Substitutions in an antibody Fv against a C_GCAxxG_C_C family protein

The target is a C_GCAxxG_C_C family protein from the Terrabacteria group: MSVQKAKDNYLGKNKRRLNCAQSILDSFREKFNIDEATFNKFSRFGGGGAPNGVCGAYYAAKYILEKTDPEKSKELDVFFIEAAKSLNCKEIRGLKTLSCLGCVEKASQFINNFCF

The starting binder is an antibody Fv: VH: QVQLTESGPGLVAPSQSLSITCTVSGFELKKSDLHWVRQPPGKGLEWLVVINPKGGTNYNSALKSRLSISKDNSKSQVFLKMNSLQTDDTAMYYCARSSDIPYWGQGTTLTVSS VL: DIELTQSPATLSVTPGDSVSLSCRASQSVDNFLHWYQQKSHESPRLLIKYVSSLQSGIPSRFSGSGSGTDFTLSINSVETEDFGMYFCQQVQQRTLTFGGGTKLEIK

In silico complex, binder last:
């Protein structure tokens, strides 16, 4: 199940630990034809390293959706803000509304439920 | 302005087939999910089917053997067909867009009666 | 399919009362739950997406809460325009379902 694979990627259960952004991309890699160069590029987007300081899991999900279903990209914002109360990584961590693993879970849930 | 307009036969005899059309304007059908939902008189809402931008479909499990949905993006039309109608298929039938700004048609009444 | 059970079936109140409408899912829908309002002779109107996200143009006296299997729509200080039917809808599964509805009526 793609949601569990994303969580296991973040927890290091699938050979090596991935950051929140790569955890999302790897779980959906085959279905969305994500190449190695793109996957490696996302290594820098964990821990608040994504553009504008947004959550890396959110950023990866946004990247996937903007390629395949732009209307669902707008829906992701509503869904993720409901769950995490912000898109900004620093704010999410300060609010403690959702863990980093929780962000990976919510982002992967959205892709899995609306893109398939 | 976004509009959805349902049109159908109104009255159909039992065992016959329903064909209803949703005509949309103010948005591109090729970019939106489109649903059919029905409501029997005095009862609740029953989701029937969705067709997504890529033409993929999901049907109500109890009704899927009798339902089919298709669309023509160039004519901005979505089509619902339902076979083997019975009197309990009497309902208001709505089409609805479920993107970031949801819109519902005003519905078209189907009465199944001899 | 996921069954949604709404309670009570009918809720009779006086304008100015505050009320809570319940929606219970037969299995977890996470936060993939929406609320609709339907007034007499009208099409349904979306009130809330994803448990608590209020749609544009919906009065702030409406709010939603819950997660998993238990969800609540709250109306603080009911107004006469609020009477009608309320439906929850789950969008967690690819086969969508509505609850049976709660009728909010004047006492």
């Amino acid at each position: 199940m793609s949601v569990q694979k994303a969580k296991d990627n973040y927890l290091g259960k699938n050979k090596r630990r991935l950051n929140c952004a790569q955890s999302i991309l790897d779980s959906f890699r085959e279905k969305f034809n994500i190449d190695e160069a793109t996957f490696n590029k996302f290594s820098r987007f964990g821990g608040g390293g994504a553009p504008n300081g947004v959550c890396g899991a959110y950023y990866a999900a946004k990247y996937i959706l903007e390629k395949t279903d732009p209307e669902k990209s707008k829906e992701l914002d509503v869904f993720f803000i409901e769950a995490a109360k912000s898109l900004n990584c620093k704010e999410i961590r300060g609010l403690k509304t959702l863990s980093c693993l929780g962000c990976v879970e919510k982002a992967s849930q959205f892709i899995n439920n609306f893109c398939f | 302005q976004v509009q959805l307009t349902e049109s159908g036969p109104g009255l159909v005899a039992p065992s016959q087939s329903l064909s209803i059309t949703c005509t949309v304007s103010g948005f591109e059908l090729k970019k939106s999910d489109l649903h059919w939902v029905r409501q029997p008189p005095g009862k609740g809402l029953e989701w029937l089917v969705v067709i997504n931008p890529k033409g993929g479909t999901n049907y109500n499990s109890a009704l899927k053997s009798r339902l089919s949905i298709s669309k023509d993006n160039s004519k901005s039309q979505v089509f619902l067909k339902m076979n083997s109608l019975q009197t309990d298929d009497t309902a208001m039938y709505y089409c609805a867009r479920s993107s970031d700004i949801p819109y519902w048609g005003q519905g078209t009444t189907l009465t199944v009666s001899s | 399919d996921i069954e949604l059970t709404q309670s009570p079936a009918t809720l009779s109140v006086t304008p100015g009362d505050s009320v809570s409408l319940s929606c219970r899912a037969s299995q977890s829908v996470d936060n993939f739950l929406h609320w609709y309002q339907q007034k007499s002779h009208e099409s349904p109107r979306l009130l809330i997406k994803y448990v608590s996200s209020l749609q544009s143009g919906i009065p702030s006296r409406f709010s939603g809460s819950g997660s998993g299997t238990d969800f609540t729509l709250s109306i603080n200080s009911v107004e006469t325009e609020d009477f009608g039917m309320y439906f929850c809808q789950q969008v967690q599964q690819r086969t969508l379902t509505f609850g049976g509805g709660t009728k909010l009526e004047i006492k």

The site is mostly helical. It includes a charged stretch of the target (Asp69, Glu71, Lys72 and Glu75), a hydrophobic patch (Val78, Phe79, Phe110 and Phe114) with polar neighbours (Glu82, Lys106, Gln109 and Asn113), and the terminal Phe116. Numbering runs sequentially along each chain and follows no antibody scheme. All structures and outcomes here are computational predictions, not measurements. Each variant is made from, and compared with, the best design so far, called the template.

What happens with light-chain Asp30Glu in CDR-L1 and Tyr50His in CDR-L2? Computed binding goes down sharply. In the template, light-chain Asp30 only grazes target Lys106 and Gln109, whereas Tyr50 hydrogen-bonds to target Glu75 and lies against Val78, Phe79 and Phe110. The variant cannot be placed reliably on the target. A smaller, more polar histidine probably covers the hydrophobic patch poorly, though the two substitutions are not separated.

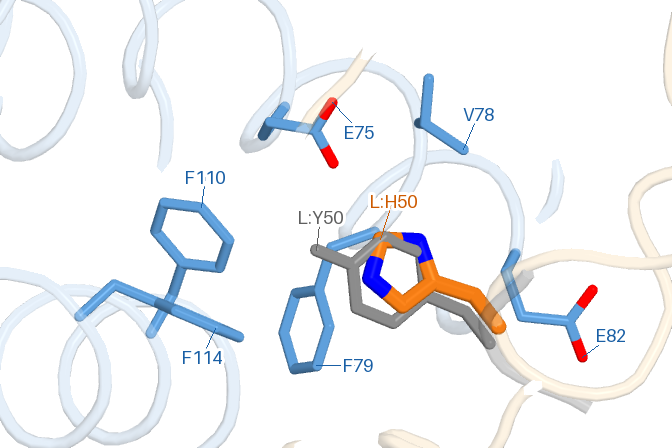
Light-chain Tyr50His, with the old side chain gray, the new one orange, and target residues including Glu75, Val78 and Phe79 blue. Dashes in these pictures mark polar contacts in a single prediction; only those that persist from model to model count as bonds in the text.

How does heavy-chain Ser99Leu in CDR-H3 fare? The modelled interface deteriorates severely. The serine makes only marginal contact with target Glu71 and Glu75, and with leucine no dependable binding arrangement emerges. A bulky nonpolar group may be hard to accommodate beside these carboxylates.

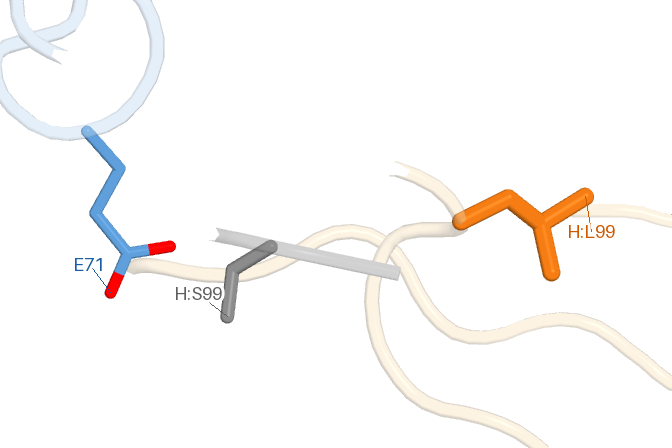
Heavy-chain Ser99Leu beside target Glu71.

What follows from light-chain Phe32Asn in CDR-L1 together with framework Lys49Leu? Computed binding falls a long way. Light-chain Phe32 rests against target Phe79, Gln109, Phe110 and Asn113, while light-chain Lys49 forms a salt bridge with target Glu75. The variant gives up both an aromatic surface and a complementary charge, and its position is uncertain. Either loss could be responsible.

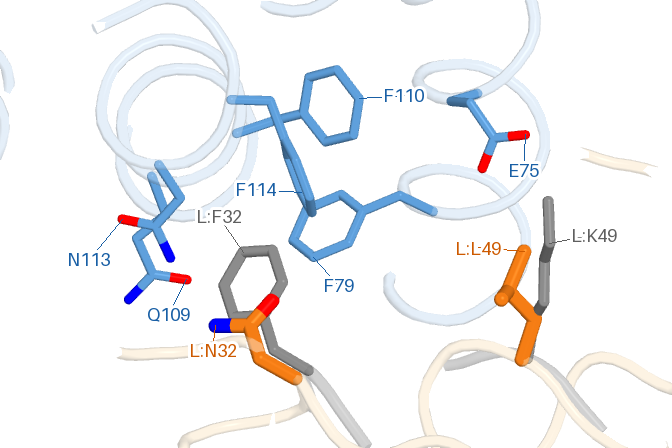
Light-chain Phe32Asn and Lys49Leu with target Glu75, Phe79, Phe110 and Asn113.

What does light-chain Tyr50Thr do alone? It makes the modelled interface much worse, leaving no trustworthy placement. Threonine is probably too short to reach target Glu75 while covering Val78 and Phe79 as tyrosine does. The earlier histidine variant is consistent with a need for tyrosine's large ring and hydroxyl.

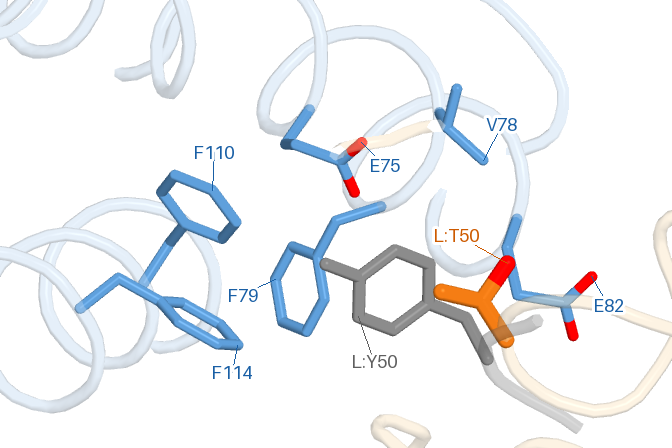
Light-chain Tyr50Thr with target Glu75, Val78, Phe79 and Phe110.

How do heavy-chain Lys30Ser in CDR-H1 and Pro53Leu in CDR-H2 fare? The modelled interface improves, and this variant becomes the template. Heavy-chain position 30 has no lasting target contact with either side chain. Proline has none either, but the leucine replacing it rests against target Asp69. That added surface, or a loop freed from proline's constraint, may help, although neither substitution is tested alone.

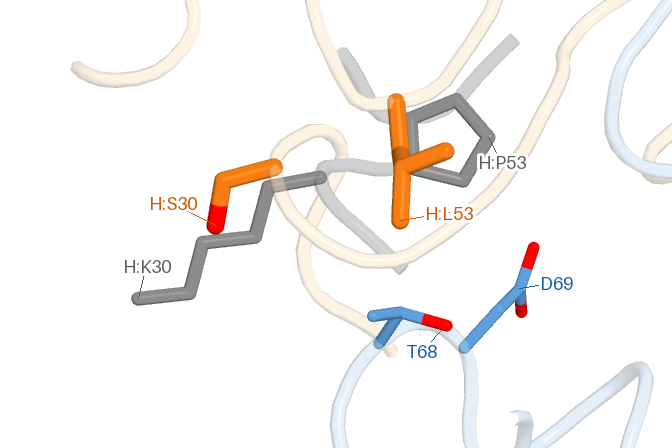
Heavy-chain Pro53Leu and Lys30Ser with target Thr68 and Asp69.

What happens with light-chain Asn31Leu in CDR-L1 and Ser53Ala in CDR-L2? Computed binding goes up, and both are carried forward. The asparagine lies against target Phe79 and hydrogen-bonds to Glu82 and Lys106; the leucine instead contacts target Glu82 and Ala83. Light-chain position 53 only brushes target Val78 and Glu82, before and after. Elsewhere, light-chain Asp30 gains a salt bridge to target Lys106, while light-chain Tyr50 loses contact with target Phe110. The new packing and charge pair plausibly outweigh the losses, but the credit belongs to the substitutions jointly.

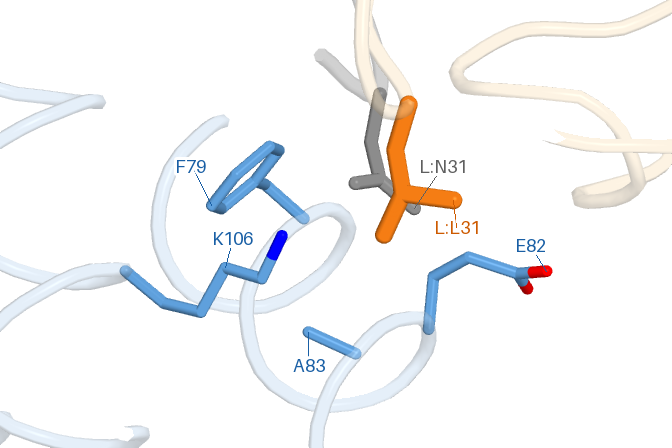
Light-chain Asn31Leu with target Phe79, Glu82, Ala83 and Lys106.

What is the effect of heavy-chain Leu53Asn with light-chain Leu31Trp? The modelled interface deteriorates greatly. The heavy-chain leucine contacts target Asp69 and the light-chain leucine contacts target Glu82 and Ala83; once they are replaced, the complex has no reliable geometry. Tryptophan may be too large for its place, or asparagine may surrender useful packing.

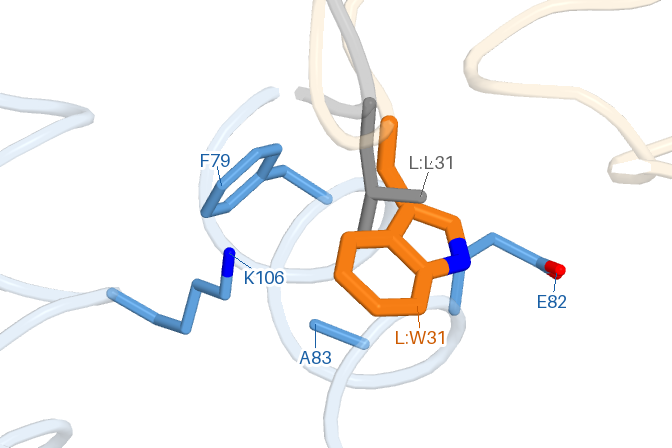
Light-chain Leu31Trp with target Phe79, Glu82, Ala83 and Lys106.

What does heavy-chain Asn58Arg in CDR-H2 do? Computed binding rises, and the substitution joins the template. Asparagine scarcely reaches target Phe116, whereas arginine lies against it. Heavy-chain Val50 also gains contact with that phenylalanine, while heavy-chain Asp100 loses contact with target Lys74. Arginine's long chain and flat guanidinium group suit an aromatic neighbour, so better enclosure of target Phe116 is a likely explanation.

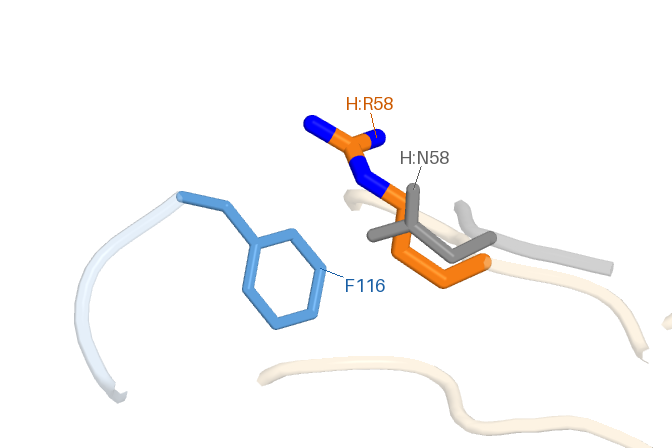
Heavy-chain Asn58Arg beside target Phe116.

How about heavy-chain Gly56Leu in CDR-H2 with Pro102Ala in CDR-H3? Computed binding is essentially unchanged, so the template stays. Leucine turns a glancing contact with target Phe116 into real packing, and light-chain Tyr50 gains contact with target Phe114. Heavy-chain position 102 has no persistent contact in either form. The contacts do not explain why the extra packing brings no benefit.

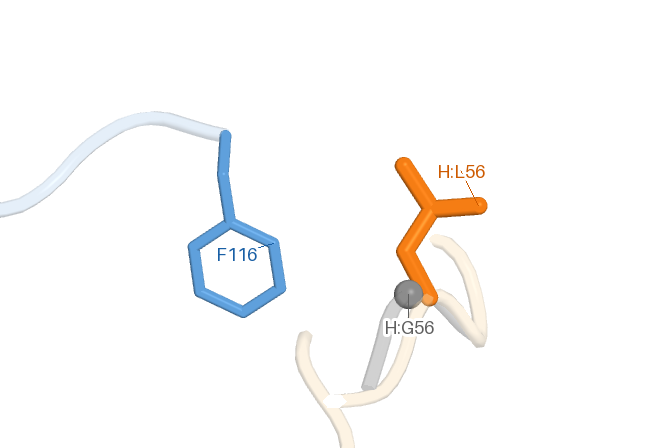
Heavy-chain Gly56Leu beside target Phe116.

What follows from light-chain Lys49Val? A steep drop in computed binding results. Lysine both lies against target Glu75 and pairs with its charge. Short, neutral valine cannot form that salt bridge, and the variant finds no convincing placement. This single substitution suggests that the framework lysine matters in its own right, in keeping with the earlier variant carrying leucine here.

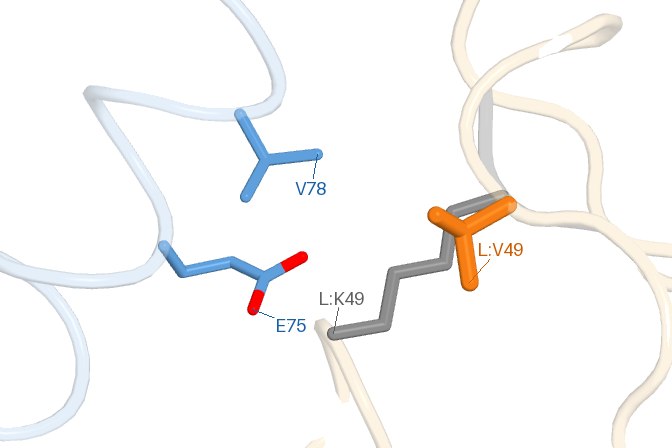
Light-chain Lys49Val with target Glu75 and Val78.

How does heavy-chain Ile101Leu in CDR-H3 fare? The modelled interface holds about level, and the substitution is not kept. Isoleucine touches target Glu71, while leucine makes no sustained contact, and heavy-chain Asp100 now sits near the like charge of that glutamate. Meanwhile, light-chain Tyr50 gains contact with target Phe114, and the backbone hydrogen bond to target Asn113 passes from light-chain Gln92 to Gln93. These changes may roughly cancel.

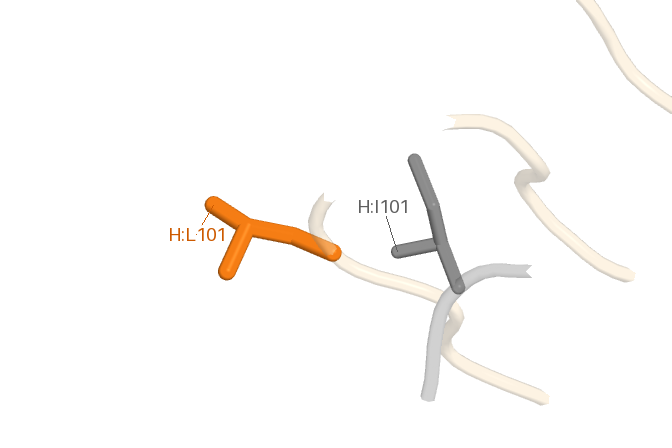
Heavy-chain Ile101Leu, with no target residue near enough to be drawn.

What does light-chain Phe32Asp do? Computed binding goes down steeply. In the current template, the ring sits against target Phe79, Gln109, Asn113 and Phe114; with aspartate, the binder cannot be positioned with confidence. A small charged group probably both forfeits the packing and is costly to bury beside aromatic rings.

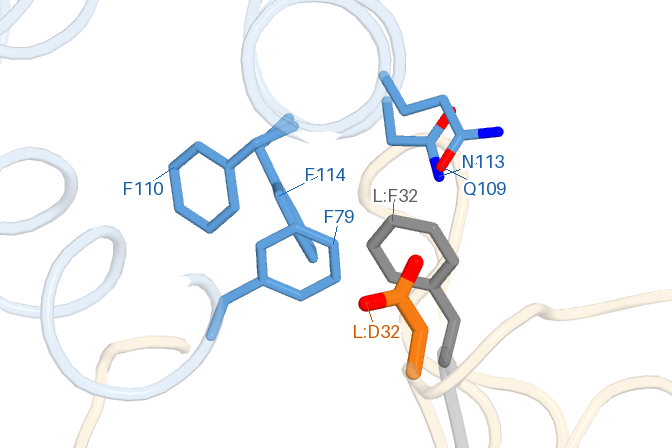
Light-chain Phe32Asp with target Phe79, Gln109, Asn113 and Phe114.

What happens with heavy-chain Asn52Asp in CDR-H2 and light-chain Val91Ala in CDR-L3? The modelled interface deteriorates badly. Aspartate still touches target Phe116 but loses asparagine's hydrogen bond to its backbone, perhaps because a carboxylate cannot donate one. Valine contacts target Phe114, whereas alanine merely grazes Asn113. Light-chain Phe32 also loses contact with target Phe114, and light-chain Gln92 loses its backbone hydrogen bond to target Asn113. The hold on the target's terminal segment appears to loosen, though each substitution's share is unknown.

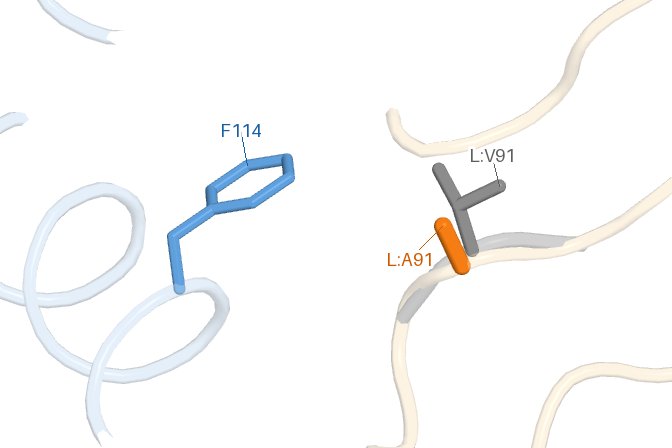
Light-chain Val91Ala beside target Phe114.

How do heavy-chain Ser32Asp in CDR-H1 and light-chain Phe32Arg fare? Computed binding ends up far below the template's, with no well-defined complex. The serine hydrogen-bonds to target Glu71, which aspartate would be expected to repel. Arginine brings a charge where phenylalanine meets target Phe79 and Phe114. Either could do harm, but every polar replacement tried for light-chain Phe32 accompanies a large decline.

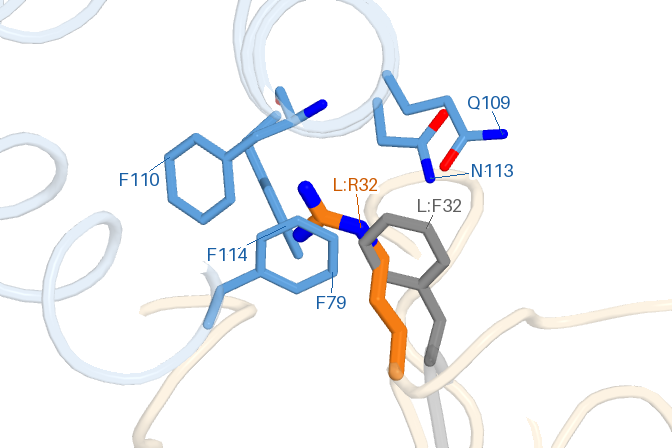
Light-chain Phe32Arg with target Phe79, Gln109, Asn113 and Phe114.

What is the effect of heavy-chain Leu53Tyr with Arg58Tyr? The modelled interface becomes much worse. Both tyrosines keep their predecessors' packing partners and add hydrogen bonds, the first to target Asp69 and the second to the backbone of target Phe116. Heavy-chain Asp33 also escapes the nearby like charge of target Asp69. However, heavy-chain Ser32 loses its hydrogen bond to target Glu71, and heavy-chain Val50 loses contact with target Phe116. The rings may shift the heavy chain enough to cost more than they add.

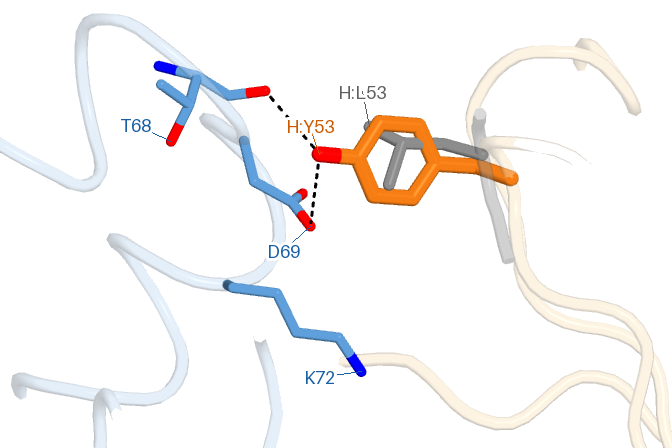
Heavy-chain Leu53Tyr with target Thr68, Asp69 and Lys72.

What follows from heavy-chain Asp33Trp in CDR-H1 with Asn52Tyr? Computed binding goes down by a wide margin. The aspartate, although near target Asp69, forms a salt bridge with target Lys72. Tryptophan trades this for a hydrogen bond to target Asp69 and packing against Lys72, Phe114 and Phe116. Tyrosine stays against target Phe116 but lacks asparagine's bond to its backbone. Heavy-chain Ser32 and Val50 lose their respective contacts with target Glu71 and Phe116, and light-chain Lys49 loses its packing against target Glu75. Added bulk seems a poor exchange for these specific interactions, though the substitutions cannot be judged separately.

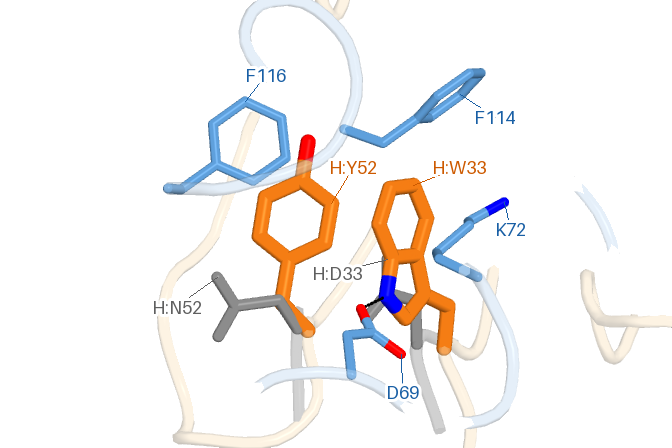
Heavy-chain Asp33Trp and Asn52Tyr with target Asp69, Lys72, Phe114 and Phe116.

The best design overall carries heavy-chain Lys30Ser, Pro53Leu and Asn58Arg with light-chain Asn31Leu and Ser53Ala. Its computed binding is far above that of the start, and its interface is predicted with confidence. Its sequence is: VH: QVQLTESGPGLVAPSQSLSITCTVSGFELSKSDLHWVRQPPGKGLEWLVVINLKGGTRYNSALKSRLSISKDNSKSQVFLKMNSLQTDDTAMYYCARSSDIPYWGQGTTLTVSS VL: DIELTQSPATLSVTPGDSVSLSCRASQSVDLFLHWYQQKSHESPRLLIKYVSALQSGIPSRFSGSGSGTDFTLSINSVETEDFGMYFCQQVQQRTLTFGGGTKLEIK

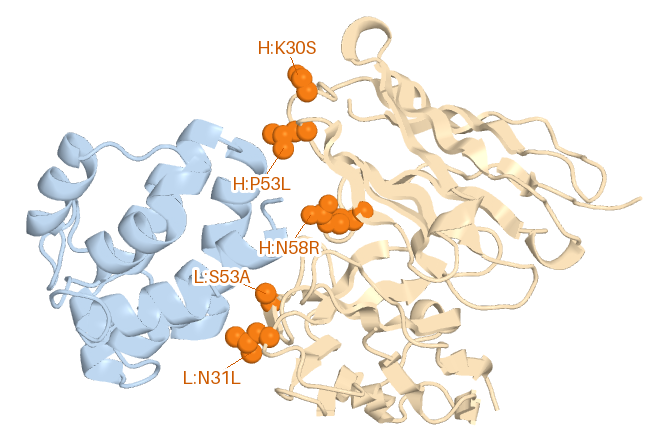
The whole final complex, with the target pale blue, the binder pale orange, and side chains that differ from the start as orange spheres.

Against this target, the predictions favor aromatic side chains over the hydrophobic patch: light-chain Phe32 against target Phe79 and Phe114, and light-chain Tyr50 against target Val78 and Phe79, with a hydrogen bond to Glu75. They also favor positively charged light-chain Lys49 opposite target Glu75. Single substitutions support all three, along with a long arginine at heavy-chain 58 beside target Phe116 and a small serine at heavy-chain 99.

With less certainty, because the evidence comes from paired substitutions, they favor medium-sized nonpolar residues at heavy-chain 53 and light-chain 31 and 91, facing target Asp69, Ala83 and Phe114 respectively. The same applies to keeping the polar links from heavy-chain Ser32, Asp33 and Asn52 to target Glu71, Lys72 and the Phe116 backbone.

The predictions argue against making the central aromatics smaller or charged, removing the partners of the target's charged residues, and crowding large rings into the surrounding loops. Extra contacts alone do not ensure a better modelled interface, especially when established hydrogen bonds and salt bridges are lost around them.